# Side-chain swaps in a minibinder against ureidoglycolate hydrolase

The target was ureidoglycolate hydrolase from Actinomycetes. Its binding site consisted mostly of loops and mixed acidic, basic and uncharged side chains. The binder was a 63-residue miniprotein. All structures and binding effects were predictions drawn from computer-modelled interfaces, and none was measured.

Target sequence: MSDVDTQIHTITPEPVTAEAFAPFGEVVSLDDTPKLPIDLYNGLNAIHGPVVLQVDERPEFILFRVGYRGGEIRYLERHHGMTQTFIPLNGDPFVSVVAPPDTPLVDGFPEFSAIRAFLVPGDVILNIHRGTWHEPPFPTRDGQKFFITSSPGVTGGLQSSVDANGEVHKLDVDKRNPVYRTGKRLRVAMP

Starting binder sequence: MKTMEVMAVLSLIIEESDDPELIERARSLLAALIRGEEFDFEDMTEEELIDALKKGKKFKRKR

Co-folded model of the target and the binder:
């Protein structure tokens, strides 16, 4: 029996829109986020929001420099204790791979047909729901930087030891390996 | 219970239960939490959560 006979499921990114992203979270931008009726400096400025962050624990922030890694989706992970905001810092587009928090599981992994990939402009922020399955952002340029909200349950869970299959099930981390669970590889067709 | 603990229990019910009504009620509460609705679970135990779901009781919302 050959280990290289693993089938590959490929997802093509679609342009992000607020409507398409709604099952996973909200798209945060001056175009998509409602304007508040706050008049500062006689209409000179525009204020949009609020964008609501929910965190059970003490909120944290991390800075994440993401190396280019092709399109293989090695894991999906979810965090129930917080919404999570992904803020690109370089202005380059990135790819977001997500599944809804309530996605049916097949063999303990999100059903592949529910997994979506989005091409996100570099001036657009994503705020994912509690429990949205995701990978770290896929950069379109090596070394893109992100400001990402986090919590002790996530940061602590991700620092804990992984099991033999790279999975984490500690604190507020539920990180799962599709090859181990389903026997199939999963990838995104990077632009 | 913290919301994260409630969501973990709901996810487990949805995956493992054989009771369709319990699954439906767990999905309904989970959907509300995904939408960002806030509930007061502070003094509720896991057993009380499961019992409330079985009985179809409503949960107290936060202000």
């Amino acid at each position: 029996m050959s280990d290289v006979d693993t089938q590959i499921h490929t997802i093509t990114p679609e342009p992000v829109t607020a409507e398409a992203f709604a099952p996973f979270g909200e798209v945060v931008s001056l175009d998509d986020t409602p304007k508040l009726p706050i008049d500062l400096y006689n209409g000179l400025n525009a204020i949009h929001g609020p964008v609501v962050l929910q965190v059970d624990e003490r909120p944290e922030f991390i800075l994440f420099r993401v190396g280019y890694r092709g399109g293989e989706i090695r894991y999906l992970e979810r965090h129930h204790g917080m919404t999570q905001t992904f803020i690109p810092l370089n202005g380059d587009p990135f790819v977001s791979v997500v599944a809804p928090p309530d996605t049916p599981l097949v063999d303990g992994f999100p059903e592949f047909s529910a997994i979506r990939a989005f091409l996100v402009p570099g001036d657009v922020i994503l705020n994912i729901h509690r429990g949205t399955w995701h990978e770290p952002p896929f950069p379109t340029r090596d070394g893109q930087k992100f400001f990402i909200t986090s919590s002790p349950g996530v940061t602590g869970g991700l620092q804990s030891s992984v099991d033999a299959n790279g999975e984490v099930h500690k604190l507020d981390v539920d990180k799962r390996n599709p090859v181990y669970r389903t026997g199939k590889r999963l990838r995104v067709a990077m632009p | 219970m913290k919301t994260m603990e409630v969501m973990a229990v709901l996810s487990l019910i949805i995956e493992e239960s054989d009771d369709p009504e319990l699954i439906e009620r767990a999905r309904s509460l989970l959907a509300a939490l995904i939408r960002g609705e806030e509930f007061d679970f502070e003094d509720m135990t896991e057993e009380e959560l499961i019992d409330a779901l079985k009985k179809g009781k409503k949960f107290k919302r936060k202000r």

In the starting model, T3, M4 and M7 of the binder's first helix lay against a target patch formed by D56, H80, G81, R130 and D172, while binder E15 reached target L105. In the second helix, L30 met target D102, and I34 met target P101, D102 and H129. The binder's loop residues G36 and E38 formed hydrogen bonds with target Q54.

## A8H

For A8H, the predicted binding verdict was strongly unfavorable. Binder A8, in the first helix, had only grazed target H80, and with histidine there the binder could not be placed reliably. An imidazole ring may have needed more room than the alanine methyl group occupied. The starting design remained the running best.

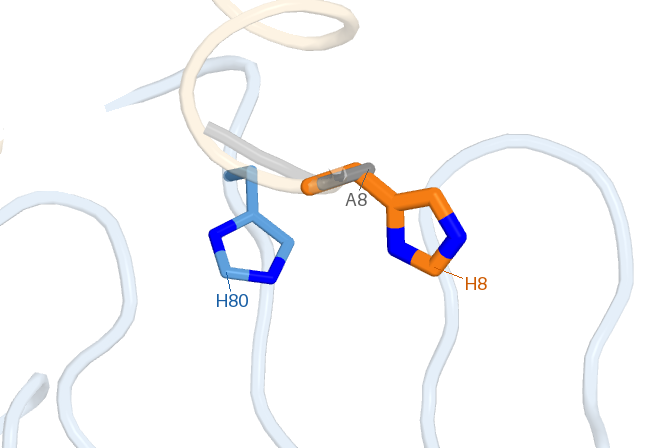
A8H is shown near target H80, with the old side chain in gray, the new one in orange and the target residue in blue. Here and below, any dashes link polar atoms that lie close in one sampled model; some don't hold up in repeat predictions, and the text doesn't count them.

## A31K

In the A31K design, predicted recognition of the target was essentially unchanged. Binder A31, in the second helix, had no consistent contact, and lysine just reached target D102. The charges were complementary, but so marginal an encounter apparently added little. The swap was not retained.

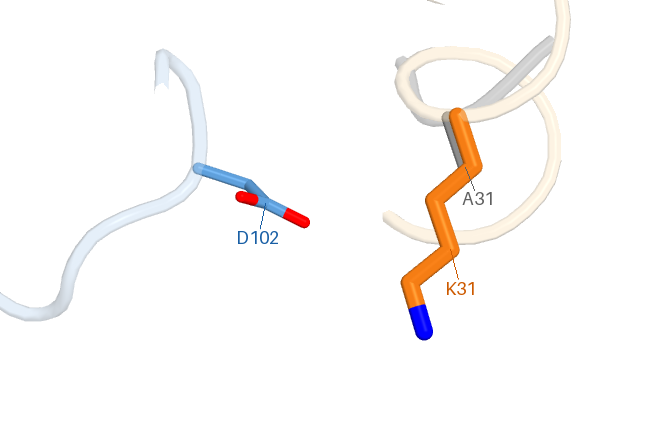
A31K is shown beside target D102.

## K2R+R25N

For K2R+R25N, the modelled result was a gain in binding over the running best. Near the binder's N terminus, K2 had brushed target D56 and E57, whereas R2 formed a salt bridge with E57, an interaction suited to its broad guanidinium group. Binder position 25, in the second helix, had no stable target contact before or after. The salt bridge was a plausible cause, although neither swap was tested alone. Both were carried forward.

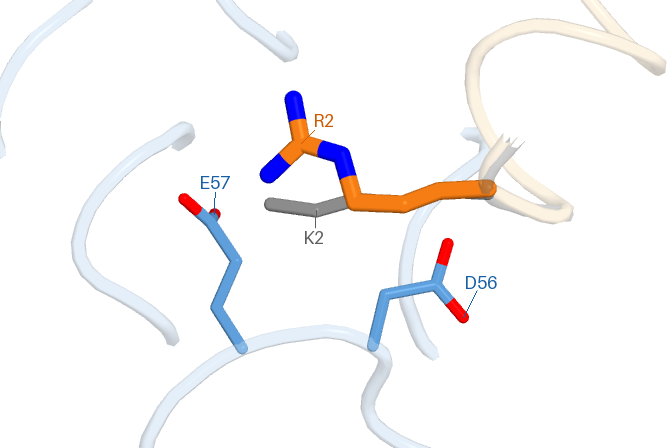
K2R is shown with target D56 and E57.

## R27I+L30D

The computation for R27I+L30D gave much weaker binding. In the binder's second helix, L30 had rested on target D102 and R27 had lightly touched it. The new design had no dependable bound structure. Removing a positive charge and adding a negative one beside an aspartate could have caused repulsion, but the two effects were not separated. The pair was discarded.

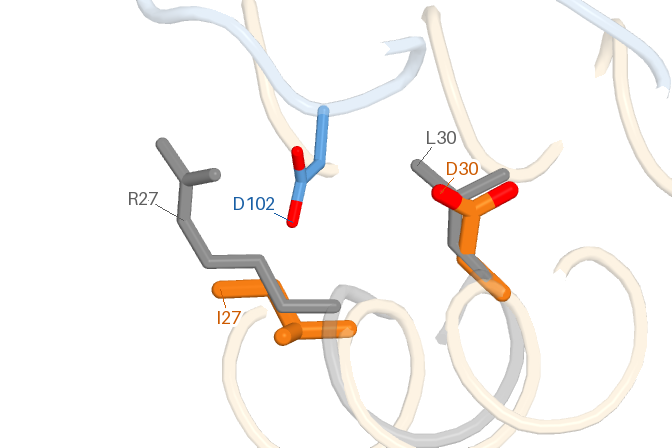
R27I+L30D is shown around target D102.

## I34S

I34S was expected to strengthen binding. Binder I34, in the second helix, had lain against target P101, D102 and H129. Serine kept the P101 contact and formed a hydrogen bond to the backbone of target R130, suggesting that a small polar group suited this spot better than a branched hydrocarbon. The gain came even though binder E15 moved near the like charge of target D174. This design became the running best.

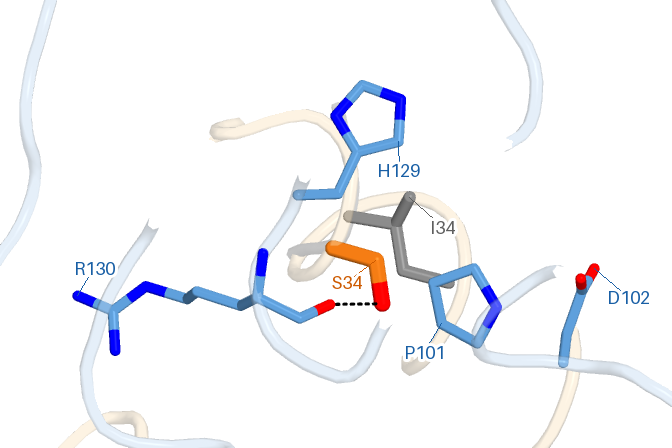
I34S is shown among target P101, D102, H129 and R130.

## R2H+E38K

R2H+E38K likely made a much looser binder than the running best, according to the prediction. Binder R2 by now only skimmed target D56 and E57, and histidine retained just the faint D56 contact. In the binder's loop, lysine lost the hydrogen bond that E38 had made to target Q54, perhaps because it could not act as an acceptor. Either swap could have been responsible, and a new hydrogen bond from binder R27 to the target D102 backbone did not compensate. Neither was kept.

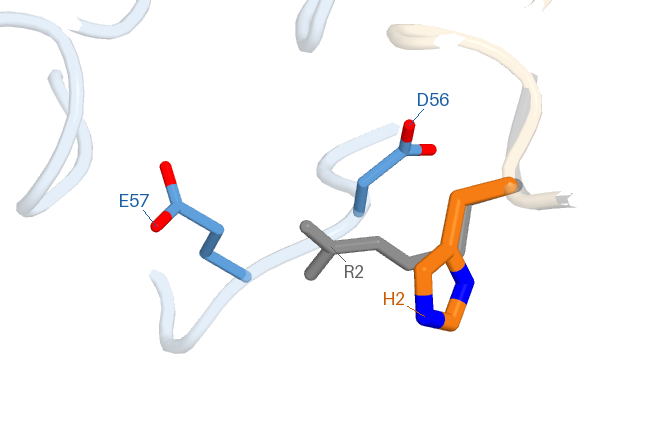
R2H is shown next to target D56 and E57.

## M7L+S34D

The computed verdict on M7L+S34D was strongly unfavorable. Binder M7 had nestled against target H80 and R130, while binder S34 had touched target P101 and bonded to the R130 backbone. No trustworthy complex emerged after the swaps. Branched leucine may have fitted less well than flexible methionine, or aspartate may have been repelled by nearby target D102. The running best was unchanged.

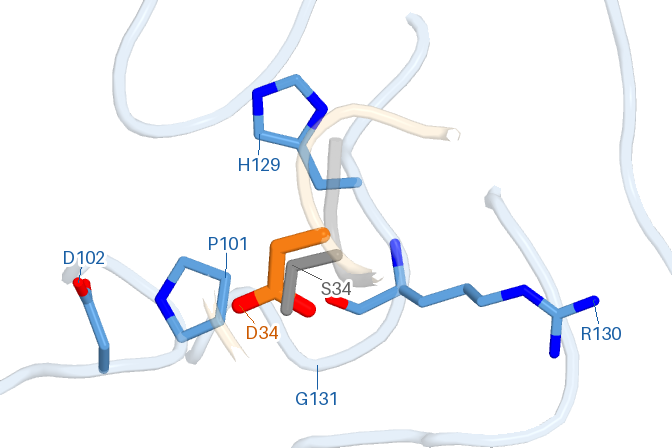
S34D is overlaid on the earlier design's pose, with target P101, D102, H129, R130 and G131.

## M7Y+E38D

In the M7Y+E38D design, modelled recognition was far poorer, and the binder's placement was uncertain. Tyrosine introduced a rigid ring where binder M7 had met target H80 and R130. Aspartate preserved the charge of binder E38 but shortened its reach toward target Q54. Crowding, a lost hydrogen bond or both could have contributed, and the pair was dropped.

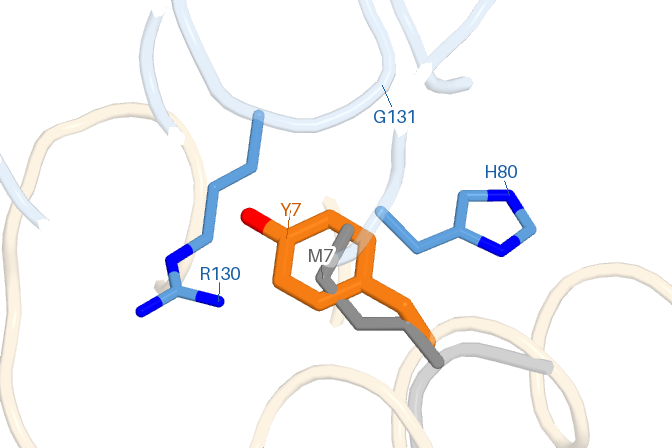
M7Y is shown with target H80, R130 and G131.

## M7E+S11V

For M7E+S11V, the predicted result was a large loss in binding. Both first-helix positions had engaged target H80, M7 through packing and S11 through a hydrogen bond. Glutamate put a charge in place of a nonpolar chain, and valine replaced a hydroxyl with branched bulk. Any attraction to target R130 was apparently insufficient, though no reliable structure was available to show why. The swaps were not adopted.

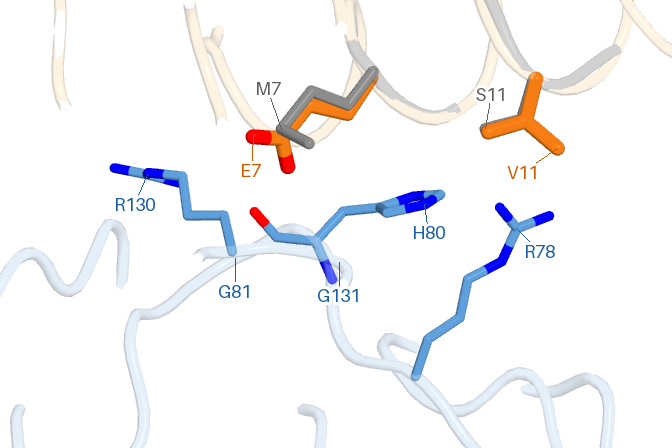
M7E+S11V is superimposed on the earlier design's pose, with target R78, H80, G81, R130 and G131.

## M4S

Weaker binding was computed for M4S. Binder M4, early in the first helix, had spread across target D56, E57, H80, G81 and D172. Serine kept the backbone hydrogen bond to D56 and added one through its side chain, but its packing shrank to H80 alone. The extra bond seemingly could not replace methionine's broad coverage, and M4 was retained.

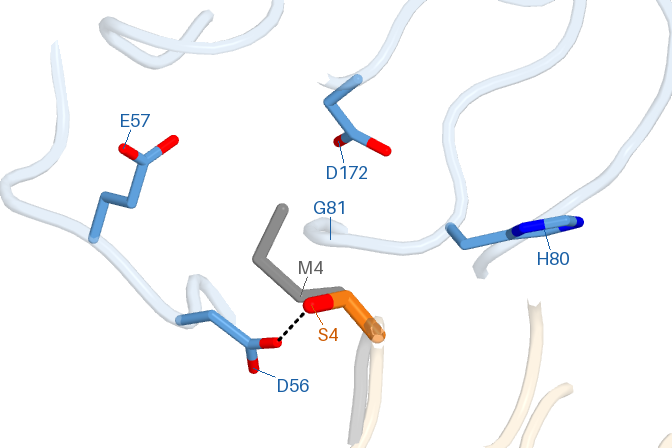
M4S is shown with target D56, E57, H80, G81 and D172.

## G36Q

G36Q was expected to weaken binding greatly. Binder G36, in the loop after the second helix, had made a backbone hydrogen bond to target Q54, and the glutamine design found no well-defined position on the target. Glycine permits backbone angles that other residues disfavor, so the swap may have distorted this turn. Glycine stayed.

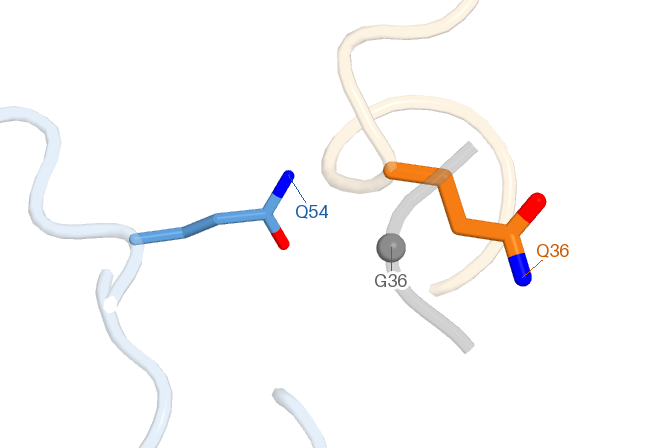
G36Q is laid onto the earlier design's pose beside target Q54.

## M7T

By prediction, M7T made a much looser binder than the running best, with no credible bound arrangement. Short, branched threonine probably could not span target H80 and R130 as binder M7 had. This single swap showed that position 7 was sensitive in its own right, consistent with the paired designs containing leucine, tyrosine or glutamate there. It was rejected.

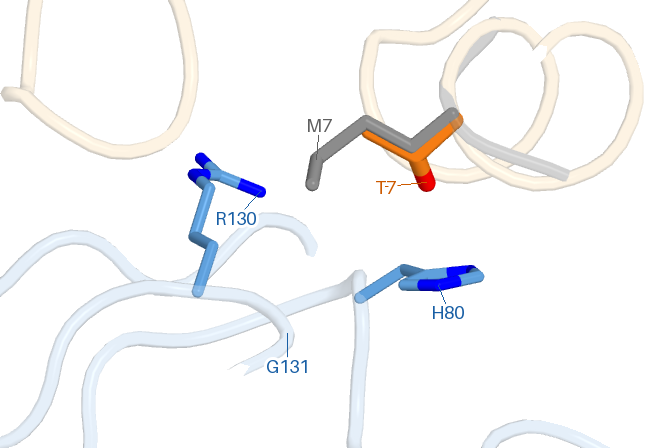
M7T is overlaid on the earlier design's pose, with target H80, R130 and G131.

## S11A+A31K

The predicted binding verdict on S11A+A31K was favorable. Binder A11 gave up serine's hydrogen bond to target H80 and only grazed target R78 and H80, while binder K31 settled against target D102. Binder R27 also gained contact with D102 and a hydrogen bond to its backbone, and binder L30 reached target P101.

Elsewhere, binder E15 lost both a salt bridge with target R78 and its unfavorable proximity to target D174, and binder S34 lost its bond to the target R130 backbone. A31K alone had been neutral in the starting design, so the gain could have reflected S11A, the combination or the altered background. Both swaps entered the running best.

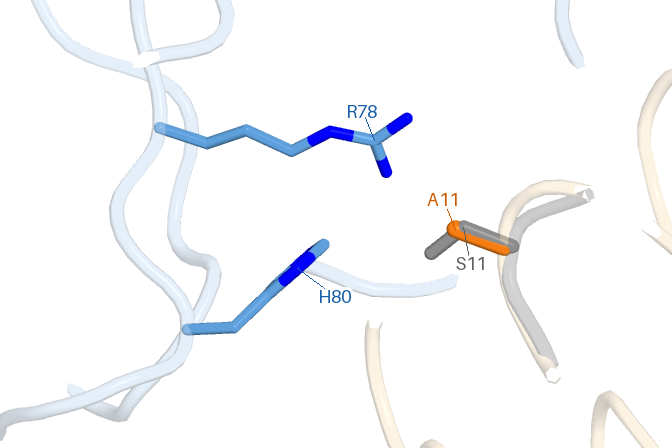
S11A is shown near target R78 and H80.

## L30Y

In the L30Y design, computed recognition of the target was better. Tyrosine preserved the contacts of binder L30 with target P101 and D102, extended to target H80, and formed hydrogen bonds with target R78 and H80. Its ring and hydroxyl appeared to bridge two parts of the site that leucine could not connect. Binder R27 no longer leaned on target D102. The swap was carried forward.

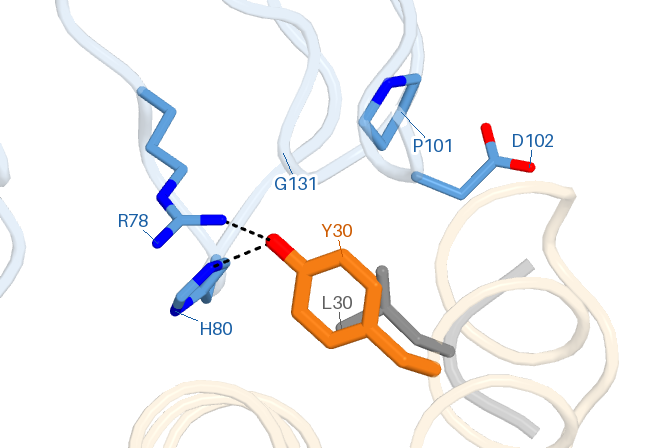
L30Y is shown among target R78, H80, P101, D102 and G131.

## M4Y+Y30L

For M4Y+Y30L, the modelled result was a large loss relative to the running best. Binder Y4 still met target D56, H80 and G81 but no longer E57 or D172, and binder T3 lost its backbone hydrogen bond to target D56. Restoring binder L30 removed the bonds to target R78 and H80. That reversal of a favorable swap probably explained part of the loss, and a poorer fit at position 4 may have added to it. Neither swap was kept.

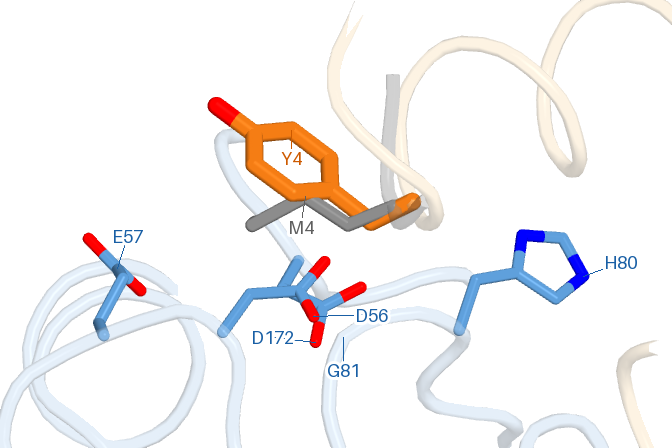
M4Y is shown against target D56, E57, H80, G81 and D172.

## M4L+Y30R

The computation for M4L+Y30R gave far weaker binding and left the complex unresolved. Leucine may have lacked the reach of binder M4 across the target patch around D56 and D172. Arginine at binder position 30 replaced the bridging tyrosine and could have brought a positive charge near target R78. Their separate effects were unknown, and the running best stood.

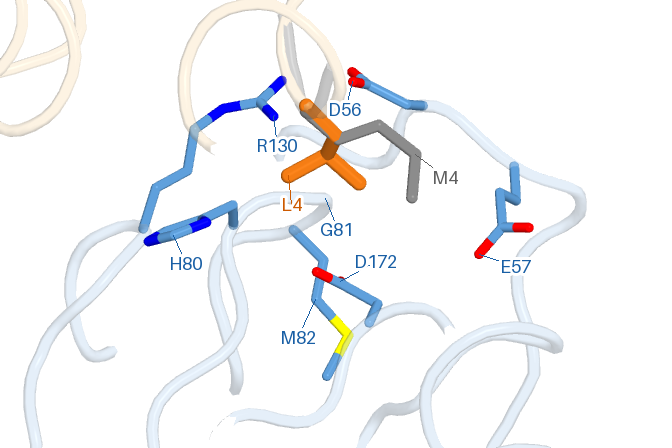
M4L is superimposed on the earlier design's pose, with target residues including D56, E57, H80, G81 and D172.

## S34E

S34E was expected to weaken binding sharply. Binder S34 had sat against target P101, and no convincing complex was obtained with glutamate. Both isoleucine and serine had been accommodated here, so negative charge near target D102 was a plausible cause, consistent with the earlier design containing S34D. Glutamate's length may also have mattered. Serine was retained.

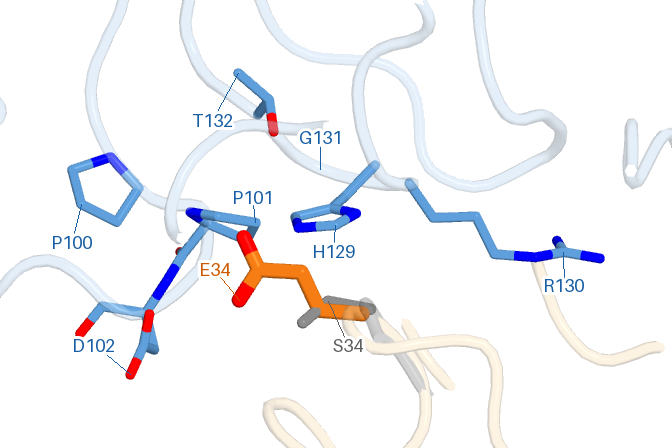
S34E is laid onto the earlier design's pose, with target residues including P101, D102, H129 and R130.

## T3S+M7Y

T3S+M7Y was predicted to make a far looser binder, and its position on the target could not be established. Binder T3 had made a backbone hydrogen bond to target D56 and, like binder M7, had rested on target R130. Serine removed a methyl group, while tyrosine added bulk. Every design replacing M7 had fared badly, which cast suspicion on M7Y without clearing T3S. The pair was discarded.

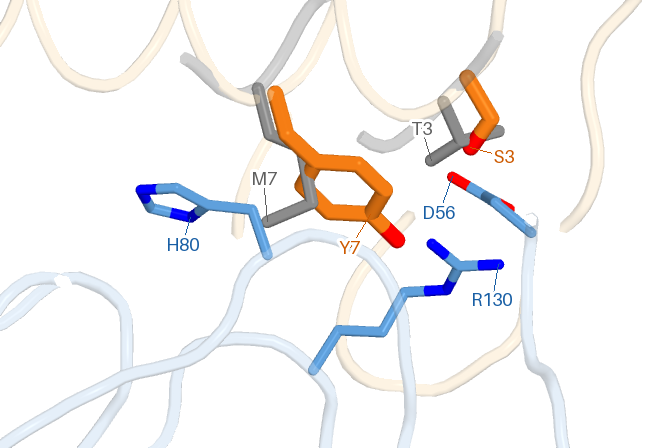
T3S+M7Y is shown with target D56, H80 and R130.

## K2R+S11A+R25N+L30Y+A31K+I34S

The best design overall was the one completed by L30Y, carrying K2R+S11A+R25N+L30Y+A31K+I34S. It was predicted to bind far better than the starting design, and its interface was modelled with confidence.

Final binder sequence: MRTMEVMAVLALIIEESDDPELIENARSLYKALSRGEEFDFEDMTEEELIDALKKGKKFKRKR

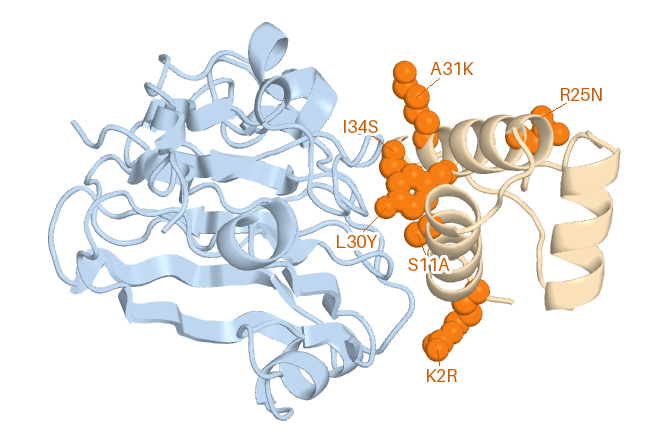
The whole final complex is shown with the target in pale blue, the binder in pale orange and the side chains that differ from the start as orange spheres.

On the binder's first helix, the predictions favored long, flexible, nonpolar side chains, with M4 covering target D56, E57, H80, G81 and D172, and M7 lying against target H80 and R130. The backbones of binder T3 and M4 bonded to target D56, and binder E15 touched target L105 and formed a salt bridge with target R176. Alanine suited binder positions 8 and 11 near target H80, and binder R2 rested on target D56, although A11 and R2 were introduced only in paired swaps.

On the second helix, the predictions favored a hydrogen-bonding aromatic residue, Y30, reaching target R78 and H80, and a small neutral one, S34, against target P101. Binder K31 formed a salt bridge with target D102, though its separate benefit was unproven, and binder R35 lay against target H129. In the following loop, G36 and E38 held target Q54. The predictions argued against replacing either interface methionine or G36, adding bulk at binder position 8, or placing acidic side chains near target D102.